# Side-chain replacements in a minibinder against ribosomal protein S18-alanine N-acetyltransferase

The target was ribosomal protein S18-alanine N-acetyltransferase from Synergistales.

Target sequence: MLLVDIEFCDIHDLDDIYTIEKEAHPNPWPYVVFETDLKYSGDRIFYLGAWWRGKLCGFGVCRREGRALKIMNLAVLPEFRRHKVASQLLLAMGEVGLELTCRKALLEVRVTNRPAITLYEQFGFKKLRILSRYYEDGEDAYLMASPLPFPGVKAEESVDV

Starting binder sequence: GLDIFSKVFEEMHKAFLPVLENALSLTREEIEEKIEEIRKEFPEHPDKYEYLKEYFTPMIEKKLAAQ

Structure prediction before any mutation:
Amino acid sequence: MLLVDIEFCDIHDLDDIYTIEKEAHPNPWPYVVFETDLKYSGDRIFYLGAWWRGKLCGFGVCRREGRALKIMNLAVLPEFRRHKVASQLLLAMGEVGLELTCRKALLEVRVTNRPAITLYEQFGFKKLRILSRYYEDGEDAYLMASPLPFPGVKAEESVDV
Amino acid sequence: GLDIFSKVFEEMHKAFLPVLENALSLTREEIEEKIEEIRKEFPEHPDKYEYLKEYFTPMIEKKLAAQ
Repeated sequence: MLLVDIEFCDIHDLDDIYTIEKEAHPNPWPYVVFETDLKYSGDRIFYLGAWWRGKLCGFGVCRREGRALKIMNLAVLPEFRRHKVASQLLLAMGEVGLELTCRKALLEVRVTNRPAITLYEQFGFKKLRILSRYYEDGEDAYLMASPLPFPGVKAEESVDV
Repeated sequence: GLDIFSKVFEEMHKAFLPVLENALSLTREEIEEKIEEIRKEFPEHPDKYEYLKEYFTPMIEKKLAAQ
């Protein structure tokens, strides 16, 4: 386990965030989405970064939707995987949700993404339903939810993604 | 990974962005007209349109309120 520093990101982190996104995801978000978020949405869409010894090694993106915190993105550099960086980011996003008076967290995940599903289940996420053909390539998503605060999970006990 | 964006989503995002960037140069009516033109340009993607309208509207309103 690497203990990271969790802080909010800002526009100066844009290029590092995009680098992580491209390395972590086969279908990365477009650069313009990160740029728009970081320039214009700082009070509604929250970017949390994970730094280890000054290096941004992962980030998470979340937004309040009523009493739900929607987890929009979670990415960790491949060389920092299996060190519980994703778990630390997820815990921190849960704390943001509590500060925003959310009572649950929601996310969508590809039905084939078993490492991510395993991580989310350790944080109390349950599959609510299948969203048929949710992704452009025709893959289904699970809609998953967990109560906030996340039930009884320590970062060192979770499976990294 | 929680995200996938399509080429259509990116194109539509890029269509909304000038409305936000130029909002202070437009009347409210002109803003609504430009947003409606985006809906008409992408008639086969109403779910993405509604998502992006919901995404951009608060940014536009905040920018208008800040002057």

All structures and binding effects described here were predicted by computation, and none was measured in the laboratory.

## K62H

The K62H mutant, altered in helix 3, was predicted to bind about as well as the starting design, which remained the parent sequence. K62 had formed a salt bridge with target D43, whereas histidine only grazed target R44. Elsewhere, binder D3 gained contact with target N27. The salt bridge therefore appeared dispensable, as ion pairs competing with water often are.

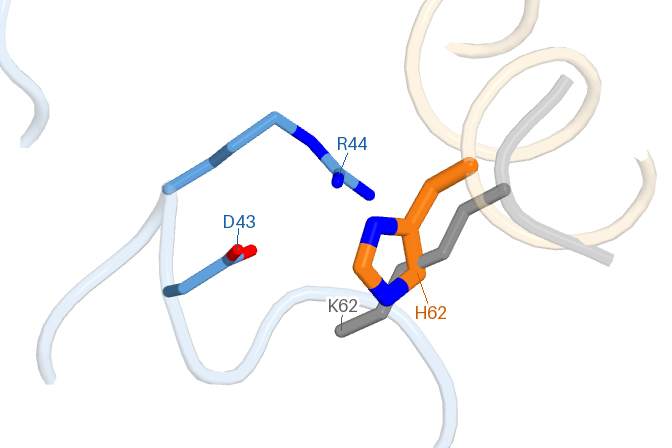
K62H beside target D43 and R44, with the old side chain in gray, the new one in orange and target residues in blue. Dashes in these pictures mark polar contacts in a single prediction; the description keeps to bonds found in a majority of the models.

## E10R and L20M

Together, the helix 1 replacements E10R and L20M greatly decreased predicted affinity, and neither was kept. In the parent sequence, E10 lay against target P30 and L20 against target Y40. The mutant could not be placed reliably on the target, so its contacts offered no explanation. Charge reversal was the more drastic change chemically, but its effect could not be separated from that of L20M.

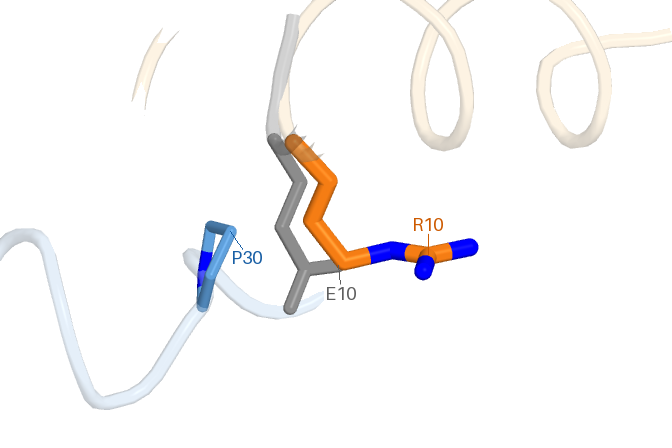
E10R near target P30, with the mutant superimposed on the pose of the parent sequence.

## D3V

Computed affinity after D3V, in the binder's N-terminal loop, stood above that of the parent sequence. D3 had contacted target W29 and hydrogen-bonded to its backbone, but lay near the like charge of target E21. Valine rested against target M72 and used its own backbone to hydrogen-bond with target W29 and M72. Hydrogen bonds also appeared from the binder's L2 backbone to target Y135 and from binder Y51 to target R63. Relief of charge repulsion in this pose, together with the new bonds, plausibly explained the gain. D3V was carried forward.

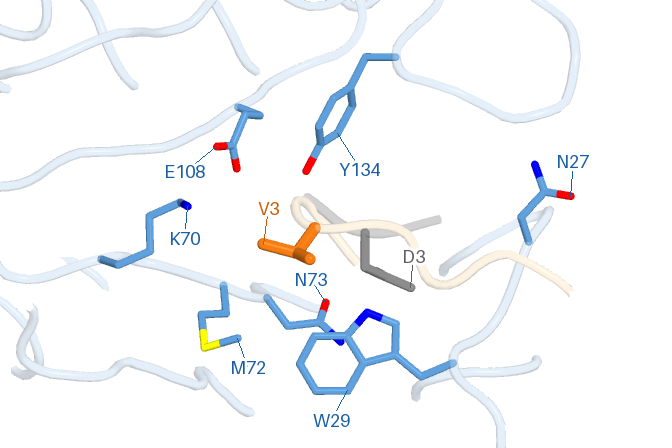
D3V among target residues including N27, W29, M72 and Y134.

## L20F

In the model, L20F left the binder holding the target about as tightly, and the parent sequence was unchanged. Both leucine and phenylalanine reached from helix 1 to target Y40. Binder Y55 gained packing and a hydrogen bond with target S41, while binder M59 lost contact with target T36. An aliphatic or an aromatic partner seemed to suit target Y40 equally.

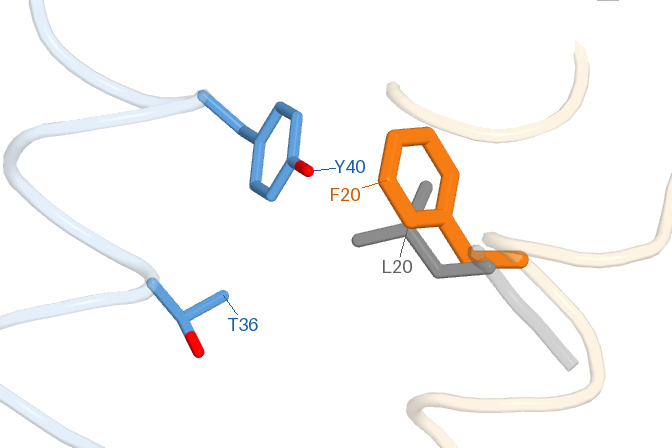
L20F beside target T36 and Y40.

## F5G and L20F

With F5G in the N-terminal loop and L20F in helix 1, the binder was predicted to bind more tightly. F5 had lain against target W29, P30 and V33, whereas glycine only brushed the target's N27 to P30 stretch and E136. Position 20 kept its contact with target Y40.

The pose shifted. Binder L2 left target I71, M72 and N73 and formed a backbone hydrogen bond to target Y134, while binder V3 settled against Y134 and binder I4 against target W29. Because L20F alone had been neutral, F5G was the likelier cause, although the two might have cooperated. Glycine's small size and backbone freedom may have let the loop seat itself better. Both replacements were carried forward.

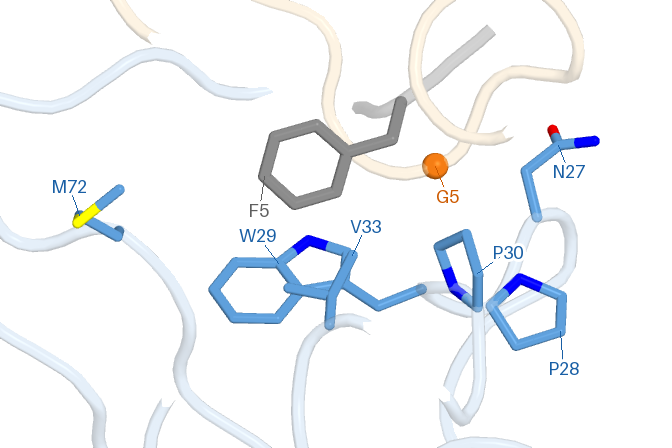
F5G with target N27, P28, W29, P30, V33 and M72.

## V3D

Judged against the new parent sequence, the V3D mutant's predicted hold on the target was firmer. Valine had contacted target Y134 and Y135. The restored aspartate stayed against Y135 and added a hydrogen bond to the backbone of target E136. In the shifted pose, the carboxylate apparently found a polar partner without its earlier closeness to target E21, so the preferred residue depended on how the loop sat. V3D was kept.

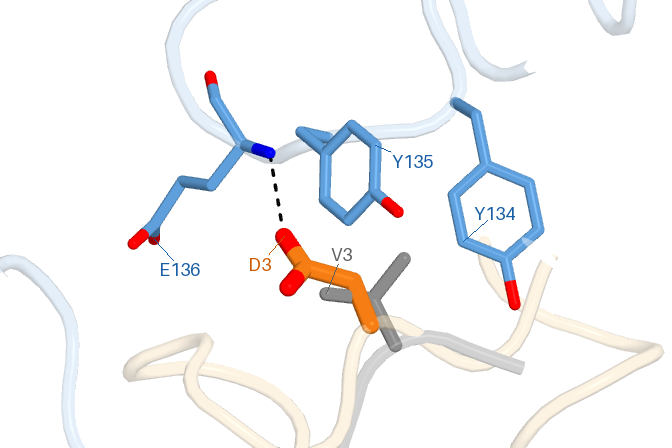
V3D beside target Y134, Y135 and E136.

## K14L

The K14L mutant was expected to bind about as well as the parent sequence and was not retained. Leucine took over the contact between this helix 1 position and target V32, and binder H13 gained a hydrogen bond to target T36. The aliphatic stem of lysine may already have supplied what this small hydrophobic contact required.

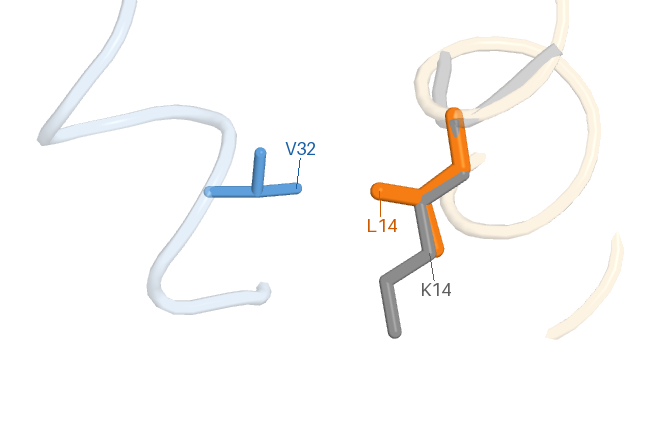
K14L beside target V32.

## K14H

At the same position, K14H did not appreciably alter predicted affinity, and lysine stayed. Histidine also lay against target V32, and a salt bridge appeared between binder E54 and target R63 without evident benefit. A full positive charge seemed unnecessary at position 14.

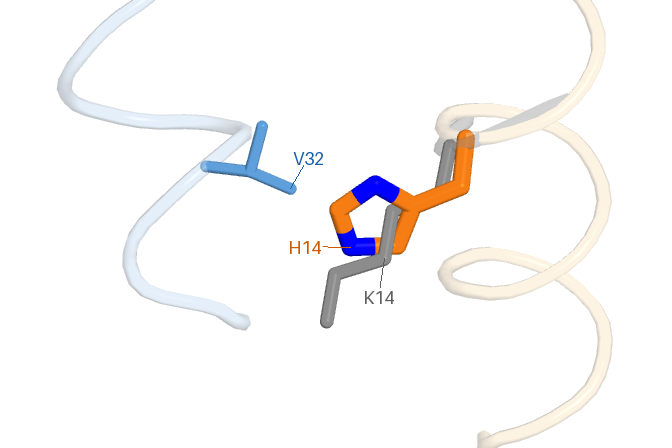
K14H beside target V32.

## L17D

Modelled affinity after L17D, in helix 1, fell below that of the parent sequence, so leucine was kept. Both side chains made only glancing contact with target V32 and T36, but binder F56 lost its packing against T36. Leucine may have supported neighbouring interface residues, a role poorly suited to a short, charged side chain that also tends to weaken helices.

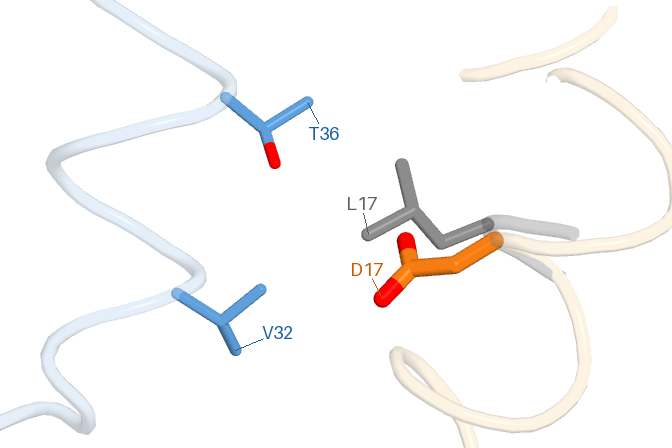
L17D near target V32 and T36.

## D3W and F56Y

Combining D3W in the loop with F56Y in helix 3 was predicted to leave the binder far less tightly bound, and the pair was discarded. Tryptophan lay against target Y134 and Y135 but lacked the aspartate's hydrogen bond to the target E136 backbone. Y56 scarcely reached target T36, against which F56 had rested. Binder Y51 also lost target M72, although binder H13 and Y55 gained hydrogen bonds to T36. Either replacement, or both, could have caused the decline.

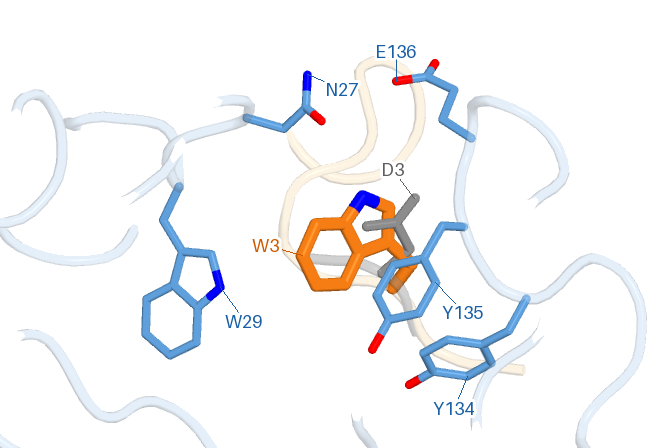
D3W with target N27, W29, Y134, Y135 and E136.

## I4A

With I4A in the loop, predicted binding was much looser, and isoleucine was retained. I4 had spanned target W29 and V33, whereas alanine reached only W29. The size of the penalty suggested that filling this hydrophobic patch helped anchor the loop.

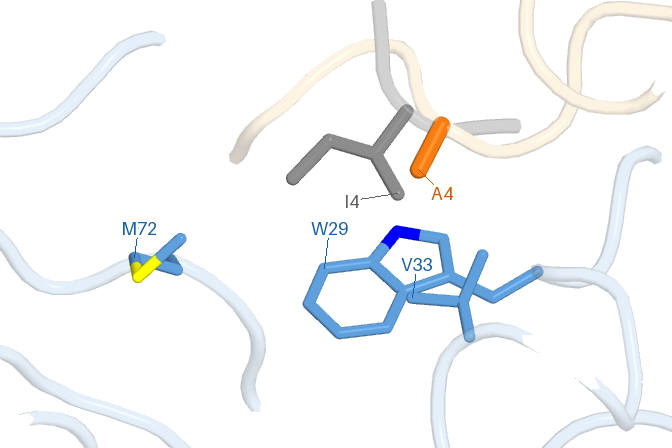
I4A with target W29, V33 and M72.

## K14L and M59L

Compared with the parent sequence, the mutant carrying K14L and M59L had a computed hold that was neither firmer nor looser, and it was not adopted. L14 maintained contact with target V32, and L59, in helix 3, replaced methionine against target Y40. The hydrogen bond from binder H13 to target T36 reappeared. Since K14L alone had been neutral, leucine seemed an adequate substitute at position 59.

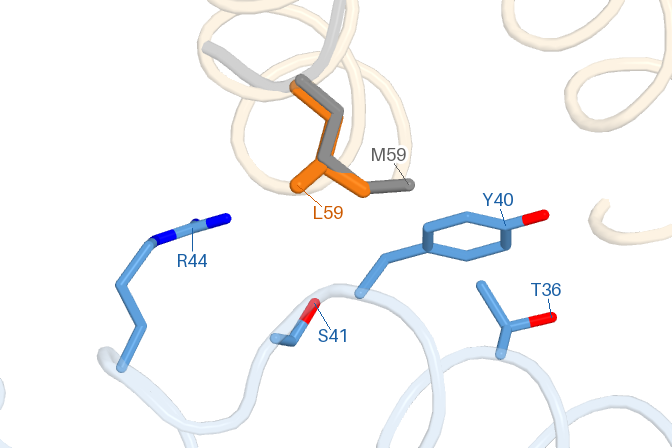
M59L with target T36, Y40, S41 and R44.

## I4M

The I4M mutant was predicted to bind less avidly than the parent sequence and was set aside. Methionine kept contact with target W29 but exchanged target V33 for M72, while the backbone of binder G5 gained a hydrogen bond to target N27. The penalty was smaller than with alanine, suggesting that hydrophobic bulk helped but that branched isoleucine fitted best. Both replacements had lost the V33 contact.

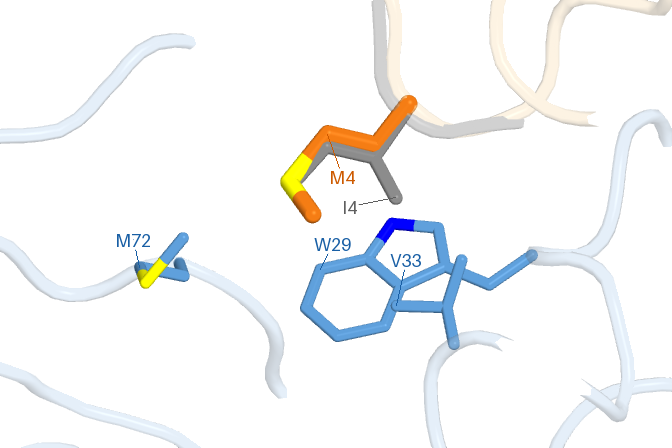
I4M with target W29, V33 and M72.

## F9L

Within helix 1, F9L sharply decreased computed affinity and was not kept. Phenylalanine had rested against target V33, whereas leucine made no persistent target contact. Binder Y55 also lost its packing against target S41, and a new backbone hydrogen bond from binder G1 to target Y134 did not compensate. Hydrophobicity alone seemed insufficient here without the reach and shape of the ring.

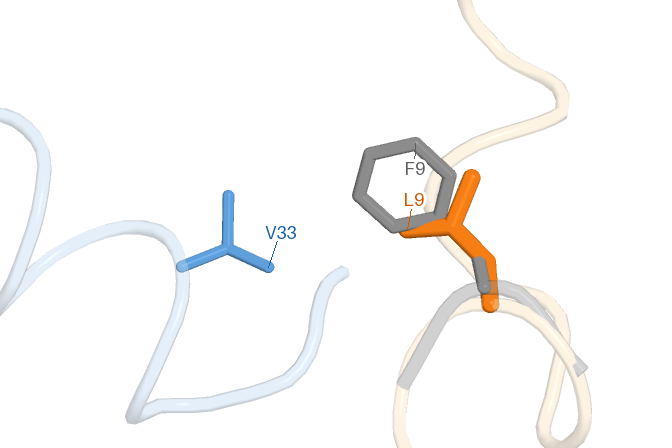
F9L beside target V33.

## K14F

Predicted affinity after K14F stood below that of the parent sequence, which was retained. Phenylalanine contacted target V32, just as lysine, leucine and histidine had, so the contacts did not explain the loss. The larger ring may simply have been harder to accommodate.

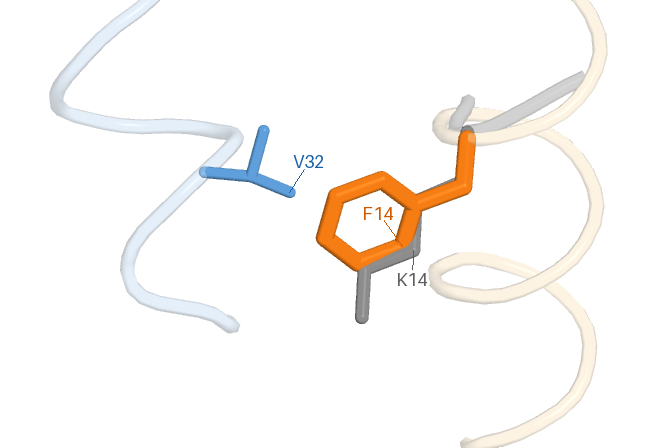
K14F beside target V32.

## G5M

According to the prediction, G5M left the binder much less tightly bound, so glycine stayed in the loop. Methionine pressed against target N27 and W29, which glycine had only skirted, and binder K62 formed a salt bridge with target D43. However, binder Y51 lost target M72, and binder Y55 lost both its packing against target S41 and its hydrogen bond to the target D37 backbone. Bulk at position 5, whether methionine or phenylalanine, appeared to gain local contact at the expense of the wider fit.

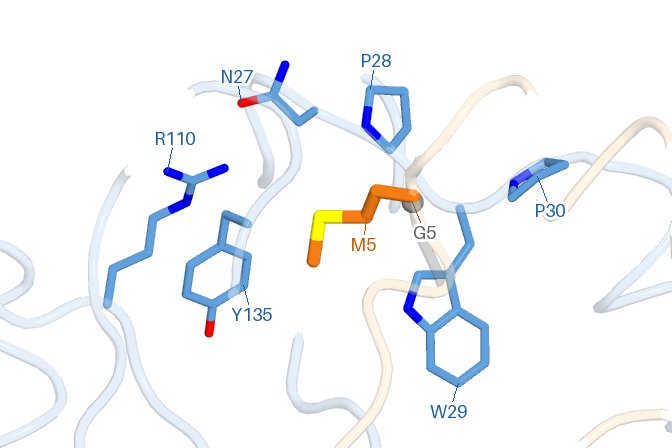
G5M with target N27, P28, W29, P30, R110 and Y135.

## S6K

With S6K, at the end of the loop, the binder was expected to bind far more loosely, and serine was kept. Both residues lay against target E136, and lysine formed no salt bridge despite its complementary charge. The contacts left the loss unexplained. One possibility was that serine, a common helix-capping residue, stabilized the start of helix 1.

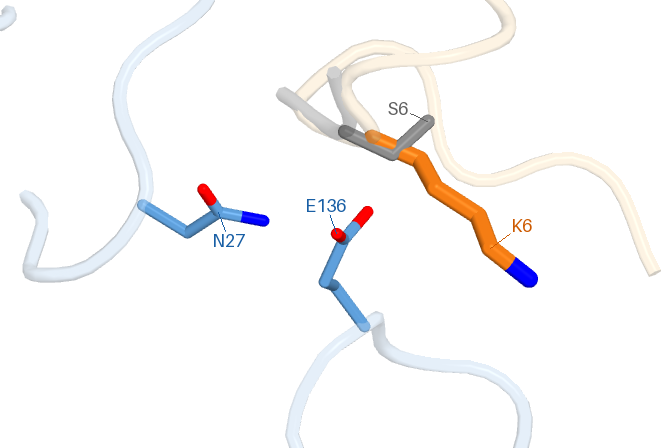
S6K near target N27 and E136.

## The final design: F5G and L20F

The best design overall was the one produced by V3D. Because that replacement reversed D3V, it differed from the start only by F5G and L20F. It was predicted to bind far better than the starting design, and its interface was modelled with confidence.

Final binder sequence: GLDIGSKVFEEMHKAFLPVFENALSLTREEIEEKIEEIRKEFPEHPDKYEYLKEYFTPMIEKKLAAQ

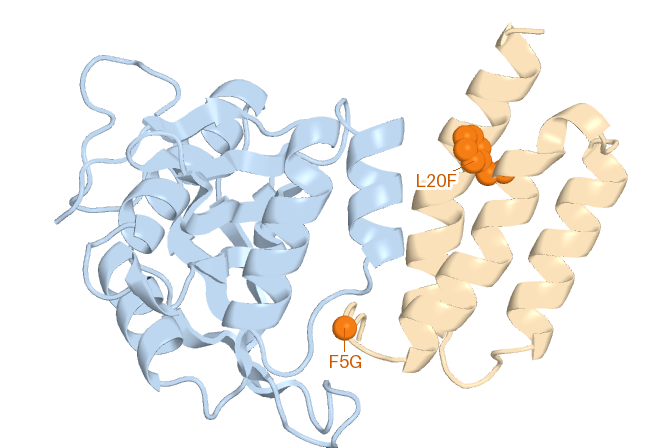
The final complex, with the target in pale blue, the binder in pale orange and the replacements F5G and L20F as orange spheres.

## What the predictions favored

In the binder's N-terminal loop, the predictions favored isoleucine at position 4 against target W29 and V33, glycine at position 5, and serine over lysine at position 6 beside target E136. With the loop so arranged, aspartate was preferred at position 3, where it bonded to the target E136 backbone. The backbones of binder L2 and K7 added hydrogen bonds to target Y134 and E136, respectively.

In helix 1, they favored phenylalanine at position 9 against target V33 and a hydrophobic leucine at position 17. Binder H13 lay across target V32, V33 and T36. In helix 3, Y51 met target R63 and M72, while Y55 combined packing and hydrogen bonding across target T36, D37, S41, R44 and I45. These binder residues were never replaced, and E10 and F56 changed only in double mutants, so their individual requirements remained uncertain.

Other binder positions were more permissive. Target Y40 accepted leucine or phenylalanine at position 20 and methionine or leucine at 59. Position 14 tolerated lysine, leucine or histidine, and position 62 needed no salt bridge. The predictions disfavored bulk at position 5, alanine or methionine at 4, lysine at 6, leucine at 9, phenylalanine at 14 and aspartate at 17, as well as E10R with L20M and D3W with F56Y.